# Reading an antibody interface on UPF0235 protein GH146_00215

Target, UPF0235 protein GH146_00215: MRLQETAQGVVLDVYVKPNSKEFRLELDEGELVVLCREAPVKGKVNKELLKKFSRLFGRKVELVSGFTSRQKKFLISDIEVDEVNRILASASNTR

Starting antibody Fv, with VH and VL each numbered sequentially from 1: VH: EVQLVESGGGLVQPGGSLRLSCAASGFTSRINYMHWVRQAPGKGLEWVAYIRLSDGSTSYADSVKGRFTISADTSKNTAYLQMNSLRAEDTAVYYCARIESTRDSTNFYWGQGTLVTVSS VL: DIQMTQSPSSLSASVGDRVTITCRASQSIDRMLAWYQQKPGKAPKLLIYSASSLASGVPSRFSGSRSGTDFTLTISSLQPEDFATYYCQQLFQLPFTFGQGTKVEIK

Every statement about binding here comes from computer prediction; nothing has been measured in a laboratory.

## 1. VH N32M and VH I99N

Is it true, as a colleague thinks, that the starting design with VH N32M and VH I99N binds the target more poorly than the starting design itself? Yes, your colleague is right: binding is predicted to be far weaker, so the starting design remains the best so far.

N32, in CDR-H1, uses its side chain to hydrogen-bond the target's D78, including that residue's backbone, and it also packs against E80. I99, in CDR-H3, packs on Q8. With M32 and N99 in place, the model finds no placement it trusts, so no new contacts can be read. Methionine cannot replace asparagine's hydrogen bonds, which may be part of the problem, but the pair does not show which replacement matters more.

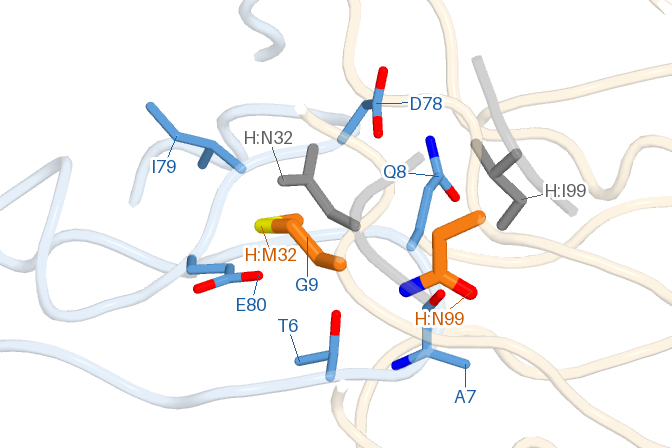
VH N32M and I99N laid onto the earlier design's pose, near target residues Q8, D78 and E80, with the old side chains gray, the new ones orange and the target's residues blue. The close-ups each come from a single predicted structure, whose polar contacts are dashed; the discussion ignores those that don't recur across predictions.

## 2. VH Y33I and VL R31N

Relative to the best design so far, would VH Y33I together with VL R31N be expected to raise or lower binding to the target? Lower it, most likely, and by a large margin. Neither replacement is kept.

Y33, in CDR-H1, hydrogen-bonds the target's E5 and packs on E5 and E80. I33 has no lasting contact at all. In CDR-L1, R31 packs on the target's V64 and F67, while N31 keeps only V64. A neighbor suffers too, as VH R30 loses its salt bridge with E83. Isoleucine has no polar group to offer E5, a plausible reason for some of the loss, though the two replacements are not separated.

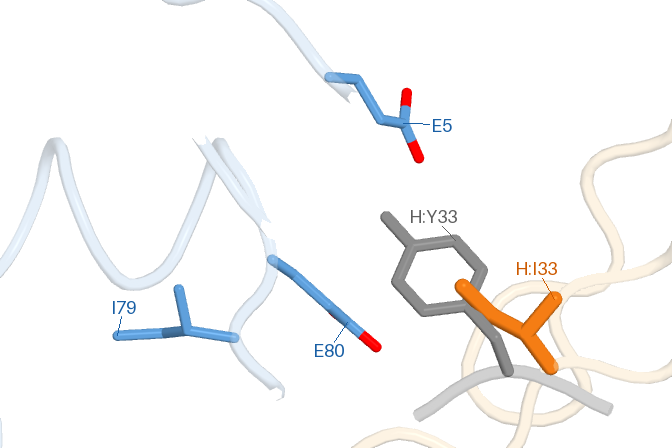
VH Y33I beside target residues E5, I79 and E80.

## 3. VH Y33W and VH R52K

Say we engineered VH Y33W and VH R52K into the best design so far. Gain, loss, or no real change in binding? Loss, according to the prediction, and a plain one. The best design so far still has Y33 and R52.

W33 packs more widely than tyrosine did, reaching the target's E5, D78, I79 and E80, but the hydrogen bond to E5 is gone. In CDR-H2, K52 does what R52 did: it forms a salt bridge with E5 and packs on E80. The missing hydrogen bond may outweigh the extra aromatic packing, although the lysine cannot be ruled out as a contributor.

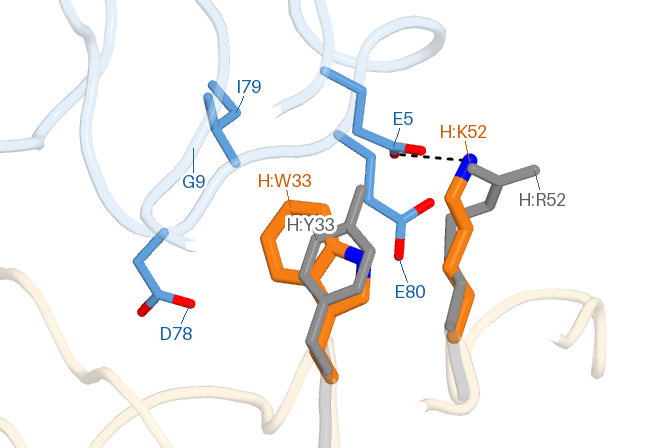
VH Y33W and R52K beside target residues E5, D78, I79 and E80.

## 4. VH S105Q and VL D30Q

Does pairing VH S105Q with VL D30Q render the binder less effective at binding the target? Yes, much less effective, by the model's estimate. The best design so far is still the starting one.

S105, in CDR-H3, only grazes the target's K60. D30, in CDR-L1, does more, forming a salt bridge with K73. For the variant, neither glutamine can be placed with confidence. Glutamine is polar but uncharged, so it cannot restore the attraction between D30 and the lysine. That probably contributes, but S105Q came along with it and may matter as well.

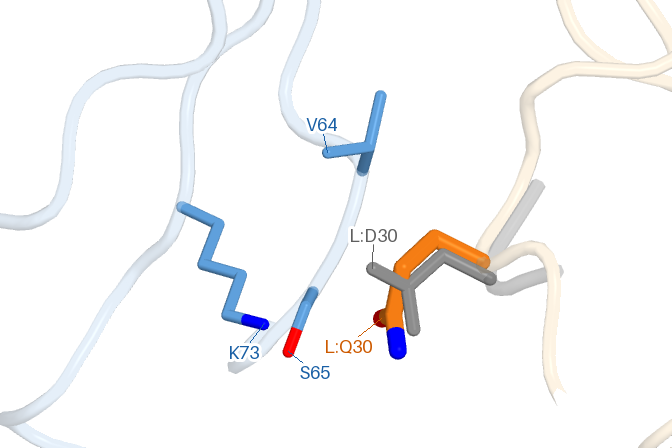
VL D30Q laid onto the earlier design's pose, near target residues V64, S65 and K73.

## 5. VL D30Y and VL Q93T

Should I expect VL D30Y with VL Q93T to leave binding to the target intact, or change it? Change it, for the better, the prediction says. This variant becomes the best design so far, so Y30 and T93 are carried forward.

The salt bridge from D30 to the target's K73 disappears, and Y30 instead packs on S65 and K73. In CDR-L3, Q93 had no steady contact, while T93 lightly touches Q4. A large aromatic side chain can cover more of the surface than aspartate, including the long carbon chain of a lysine, and this may make up for the lost charge pair. The trial does not prove it, since T93 arrived at the same time.

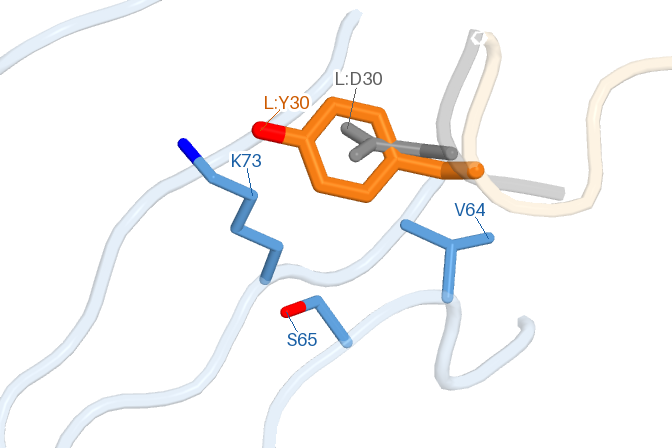
VL D30Y beside target residues V64, S65 and K73.

## 6. VH T102P and VL Y30K

Would VH T102P and VL Y30K hurt how this binder sticks to the target? Yes, it's predicted to hurt badly. T102 and Y30 both stay.

T102, in CDR-H3, joins the target's K60 through a hydrogen bond between the two backbones. Y30 packs on S65 and K73. The model gives no trustworthy placement for either new residue. Two liabilities stand out: proline lacks the backbone N–H that other residues have, and lysine brings a positive charge to a spot beside the positively charged K73. Either could be responsible, or both.

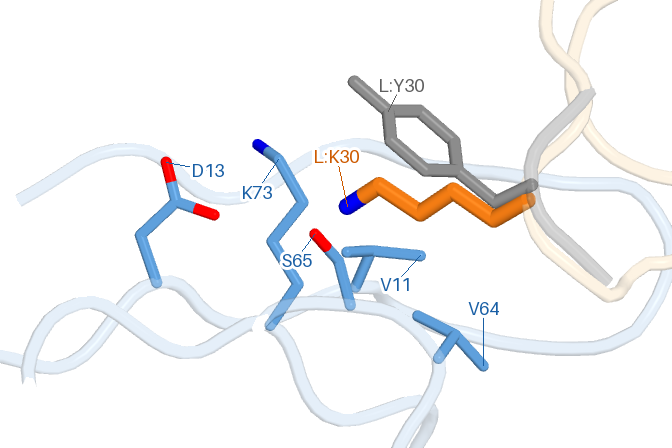
VL Y30K laid onto the earlier design's pose, near target residues V64, S65 and K73.

## 7. VL F96W

Is it true, as a colleague suspects, that the VL F96W variant binds the target more poorly than the best design so far? No, binding is predicted to be comparable. With no clear gain, F96 stays.

F96, in CDR-L3, packs on the target's T6 and A7. W96 hydrogen-bonds the backbone of A7 instead. Contacts elsewhere are reshuffled: VH N32 no longer packs on E80, nor VH Y33 on E5, nor VH H35 on A7, while VH S101 gains packing on R59, VL M32 gains packing on Q8, and VL L91 gains a backbone-to-backbone hydrogen bond with Q8. These gains and losses may roughly cancel, with one aromatic side chain standing in for another.

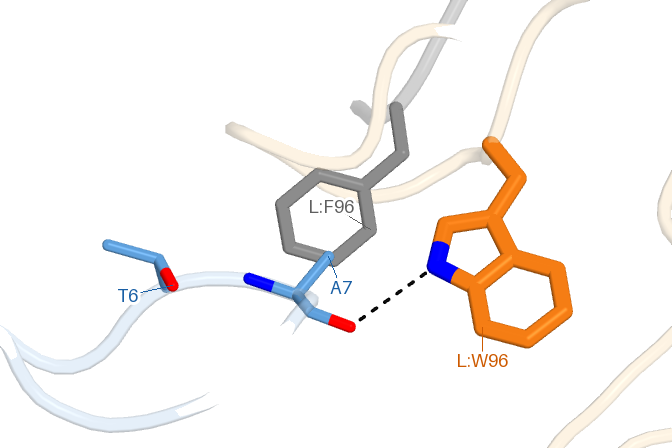
VL F96W beside target residues T6 and A7.

## 8. VH Y33M and VH R103Y

Relative to the best design so far, would VH Y33M combined with VH R103Y be expected to raise or lower binding? Lower it, most likely, by a plain margin. Y33 and R103 are retained.

Y33 again gives up its hydrogen bond to the target's E5 and its packing on E5 and E80; M33 merely brushes E5 and T6. In CDR-H3, the backbone of R103 hydrogen-bonds S54, and the residue packs on S54, R55 and G58. Y103 loses that hydrogen bond and has only light contact with S54, G58, R59 and K60. Both positions hold on less firmly, so the loss cannot be assigned to one of them.

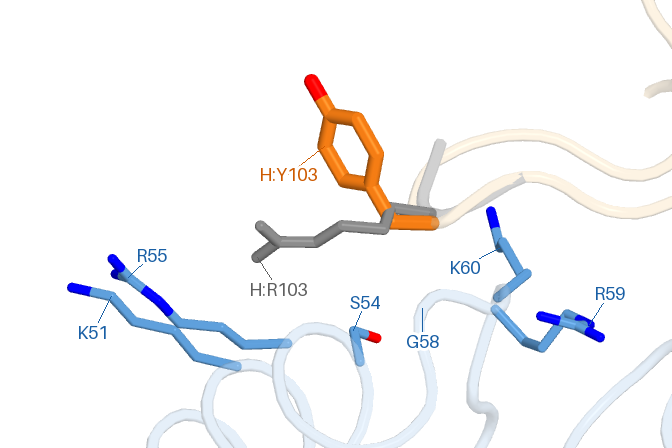
VH R103Y beside target residues S54, R55, G58, R59 and K60.

## 9. VL F96N

Say we engineered VL F96N into the best design so far. Gain, loss, or no real change in binding? Loss, and the model expects a large one. F96 remains in place.

Where F96 packs on the target's T6 and A7, N96 scarcely reaches A7. VL S50, in CDR-L2, also loses its hydrogen bond to Q8. This is a single replacement, so the predicted drop belongs to it. Asparagine is smaller and polar, a likely poor substitute for an aromatic ring over T6 and A7.

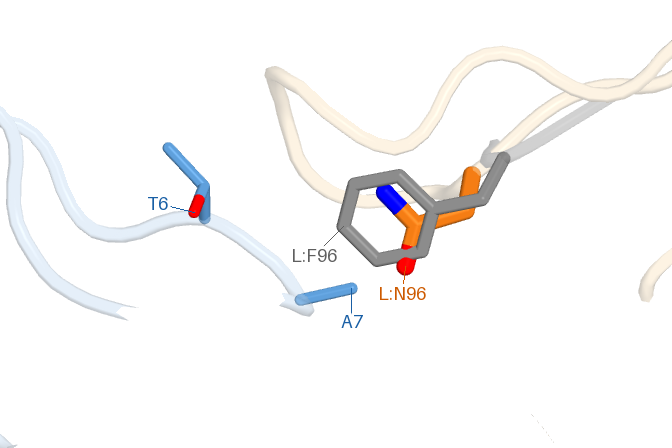
VL F96N beside target residues T6 and A7.

## 10. VL Y30G

Does VL Y30G render the binder less effective at binding the target? Yes, far less effective in the prediction. Y30 stays in the best design so far.

Y30 packs on the target's S65 and K73, while G30 only skims V64 and S65. The change is also felt across the interface: VH N32 loses its hydrogen bonds to D78 and its packing on E80. New packing by VH R30 on R59, VH I31 on D78 and VH I99 on A7 does not make up the difference. Glycine has no side chain to pack with, which probably explains the local loss.

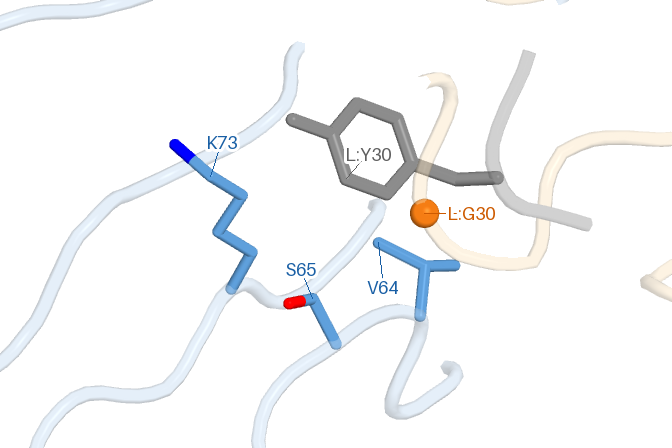
VL Y30G beside target residues V64, S65 and K73.

## 11. VH F108R

Should I expect VH F108R to leave binding to the target intact, or change it? Change it, for the worse, and by a lot if the model is right. F108 is kept.

F108 lies in CDR-H3 and, in the best design so far, touches the target's Q8 only lightly. R108 has no placement the model can vouch for. Losing so slight a contact does not account for so large a predicted drop, and the contacts offer no better explanation.

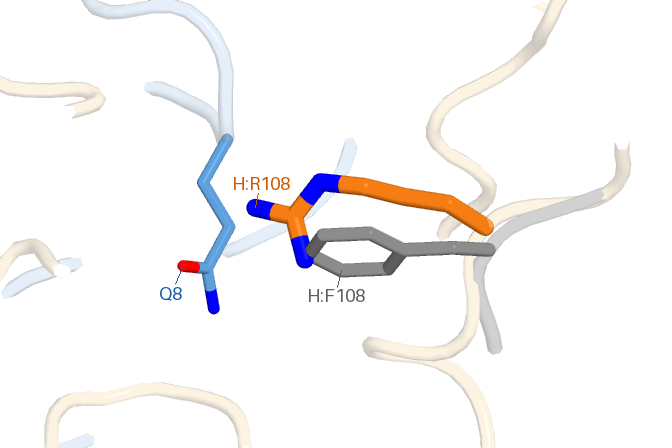
VH F108R laid onto the earlier design's pose, near target residue Q8.

## 12. VH S101T and VH D104S

Would VH S101T and VH D104S hurt how this binder sticks to the target? Yes, the prediction is that they hurt it severely. S101 and D104 remain.

S101, in CDR-H3, is busy: its side chain hydrogen-bonds the backbone of the target's K60, its own backbone hydrogen-bonds D78, and it packs on S77. T101 packs on K60 and S77 but makes neither hydrogen bond. D104 had just a faint contact with K60, and S104 has nothing steady. Nearby, VH T102 loses its backbone pairing with K60 and VH R103 its backbone hydrogen bond to S54. Threonine's extra bulk may disturb this tight stretch, but D104S could share the blame.

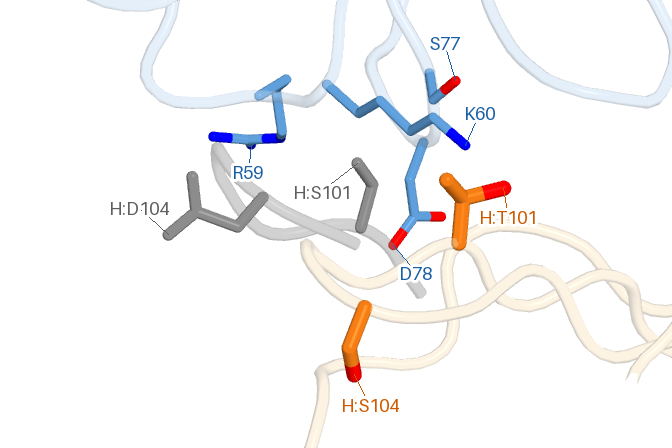
VH S101T and D104S beside target residues K60, S77 and D78.

## 13. VL F92L

Is it true, as a colleague believes, that VL F92L makes the binder hold the target more poorly than the best design so far? No, it is predicted to bind more strongly. L92 is carried forward.

F92, in CDR-L3, packs on the target's Q4. L92 touches Q4, E5 and T6, each only lightly. Elsewhere, VH R30 no longer sits close to the target's R59, which has the same positive charge. Relief of that repulsion may help, but the local contacts alone do not clearly explain the gain.

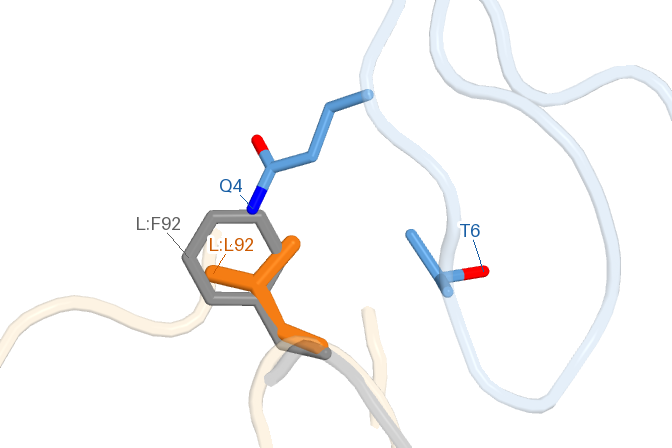
VL F92L beside target residues Q4 and T6.

## 14. VL M32L and VL L91M

Relative to the best design so far, would VL M32L plus VL L91M be expected to raise or lower binding to the target? Raise it, most likely. L32 and M91 both join the best design so far.

In CDR-L1, M32 packs on the target's T6 and L75, and L32 extends that contact to V11 and V64. In CDR-L3, M91 repeats what L91 did, keeping the backbone-to-backbone hydrogen bond with A7 and the packing there. VH T106 also gains a hydrogen bond to S77 and packs on it, and VH R103 packs on S54. The wider hydrophobic contact around L32 is a reasonable explanation, though the two replacements were not tested apart.

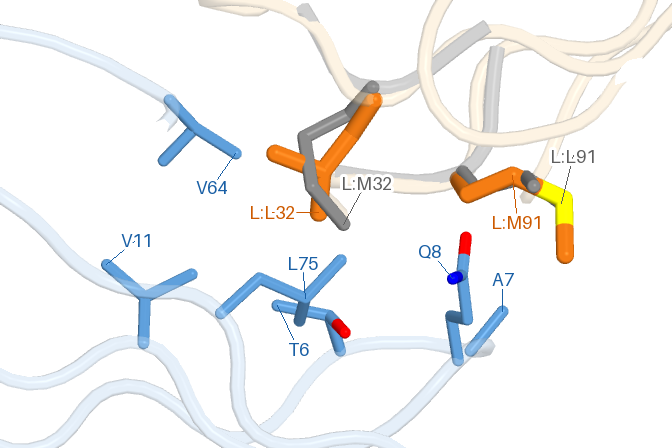
VL M32L and L91M beside target residues T6, A7, V11, V64 and L75.

## 15. VH T106R and VL S53W

Say we engineered VH T106R and VL S53W into the best design so far. Gain, loss, or no real change in binding? Loss, with a large drop predicted. T106 and S53 stay.

T106, in CDR-H3, hydrogen-bonds the target's S77 and packs on it. S53, in CDR-L2, hydrogen-bonds E62. Neither replacement settles into a placement the model trusts. Both put a much larger side chain where a small polar one had been making a hydrogen bond, so crowding is a fair suspicion, but it can't be pinned on one site.

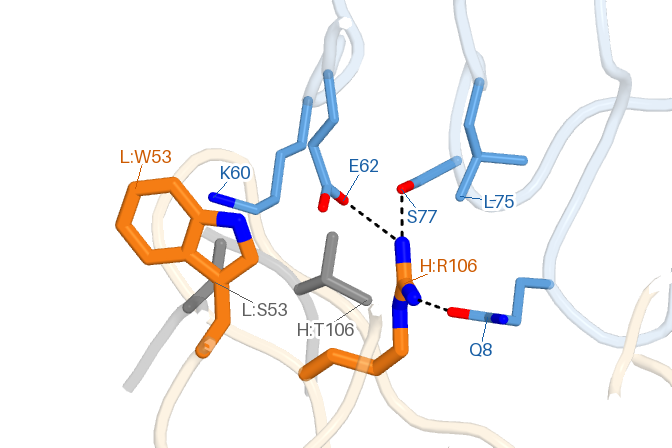
VH T106R and VL S53W beside target residues E62 and S77.

## 16. VL Y30G and VL F96W

Does combining VL Y30G with VL F96W render the binder less effective at binding the target? Yes, it is predicted to be far less effective. Y30 and F96 are both retained.

In the best design so far, Y30 packs on the target's V64, S65 and K73; G30 has no steady contact. W96 packs on A7 and Q8, where F96 packed on T6 and A7. VH Y33 also shifts, giving up E5 and E80 for A7, Q8 and G9. Earlier, F96W alone was about neutral and Y30G alone was costly, so the glycine is the likelier culprit, with the caution that those tests used an earlier design.

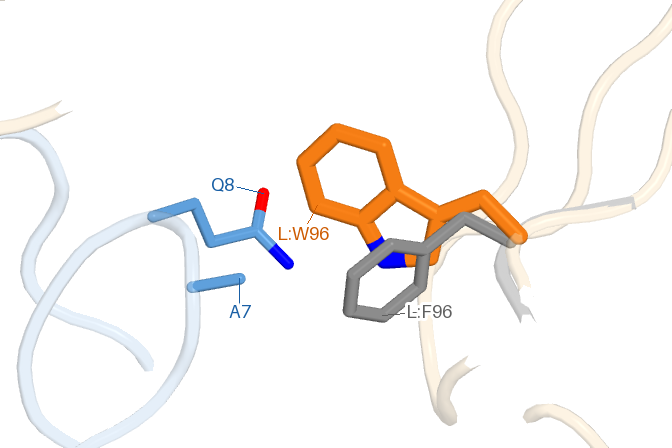
VL F96W with the old binder laid onto the new pose, near target residues A7 and Q8.

## 17. VH E100D and VL L32P

Should I expect VH E100D and VL L32P to leave binding to the target intact, or change it? Change it, for the worse, with a large predicted loss. E100 and L32 are kept.

E100, in CDR-H3, barely meets the target's D78. L32 packs on T6, V11, V64 and L75. The variant yields no reliable placement for D100 or P32. Proline is smaller than leucine and stiffens the backbone, so it may spoil that hydrophobic contact, though E100D is not cleared.

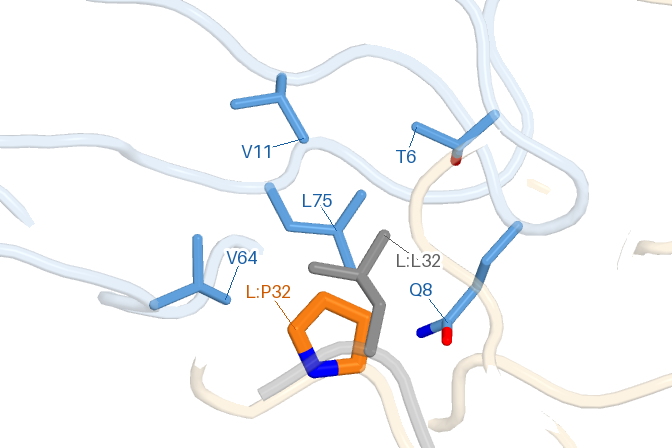
VL L32P laid onto the earlier design's pose, near target residues T6, V11, V64 and L75.

## 18. VH S101W and VL T93K

Would VH S101W and VL T93K hurt how this binder sticks to the target? Yes, the model expects serious harm. S101 and T93 stay.

W101 packs on the target's Q8, S77 and D78, but both of S101's hydrogen bonds, to the K60 backbone and to D78, are lost. As with threonine here, VH T102 loses its backbone pairing with K60, and VH R103 its hydrogen bond to S54. T93's light touch on Q4 also vanishes with lysine, while VL Y49 gains packing on K60. The tryptophan is probably too bulky for this site, but the pair leaves some doubt.

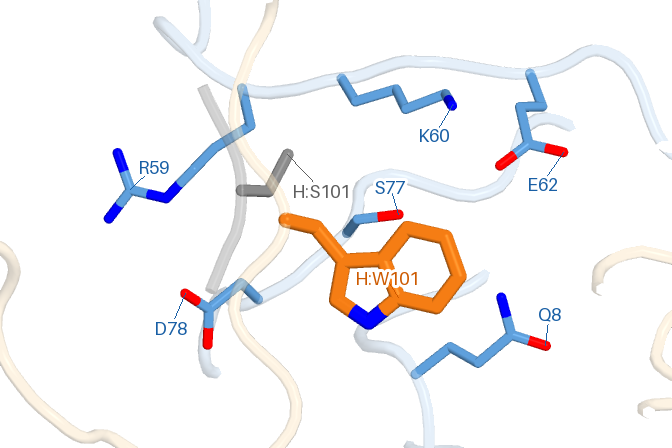
VH S101W beside target residues Q8, K60, S77 and D78.

## The final design

The best design overall is the one carrying VL D30Y, M32L, L91M, F92L and Q93T, with VH unchanged from the start. It is predicted to bind far better than the starting design.

Final antibody Fv (VH and VL): VH: EVQLVESGGGLVQPGGSLRLSCAASGFTSRINYMHWVRQAPGKGLEWVAYIRLSDGSTSYADSVKGRFTISADTSKNTAYLQMNSLRAEDTAVYYCARIESTRDSTNFYWGQGTLVTVSS VL: DIQMTQSPSSLSASVGDRVTITCRASQSIYRLLAWYQQKPGKAPKLLIYSASSLASGVPSRFSGSRSGTDFTLTISSLQPEDFATYYCQQMLTLPFTFGQGTKVEIK

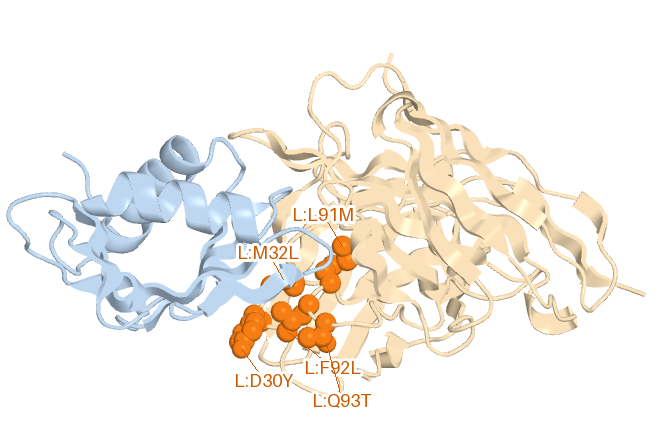
The whole final complex, with the target pale blue, the binder pale orange, and the side chains that differ from the start shown as orange spheres.

## What this target wants from a binder

On the VL side, the predictions favor side chains that pack. Position 30 does best with tyrosine over the target's V64, S65 and K73. Glycine alone is costly there, while glutamine and lysine did badly only in combined variants. Position 32 favors leucine against T6, V11, V64 and L75. Position 96 needs an aromatic side chain near A7: phenylalanine and tryptophan come out about even, and asparagine fails. At position 92, leucine is favored over phenylalanine, for reasons the contacts leave unclear.

On the VH side, the predictions favor keeping polar side chains that answer the target's polar and charged residues. Y33 pairs with E5, and isoleucine, tryptophan and methionine all lose that hydrogen bond, each in a variant with a second replacement. N32 serves D78, and R52 forms a salt bridge with E5. In CDR-H3, S101 should probably stay small, because threonine and tryptophan both lose its hydrogen bonds to K60 and D78. T102 and R103 contribute through their backbones, so proline at 102 looks risky. F108 is best left alone, even though its contact is slight.

What to avoid, then, is trading a hydrogen bond for bulk in CDR-H3, removing the side chain at VL 30, or putting a small polar residue at VL 96. Where replacements were tested only in pairs, these remain leads to check one at a time.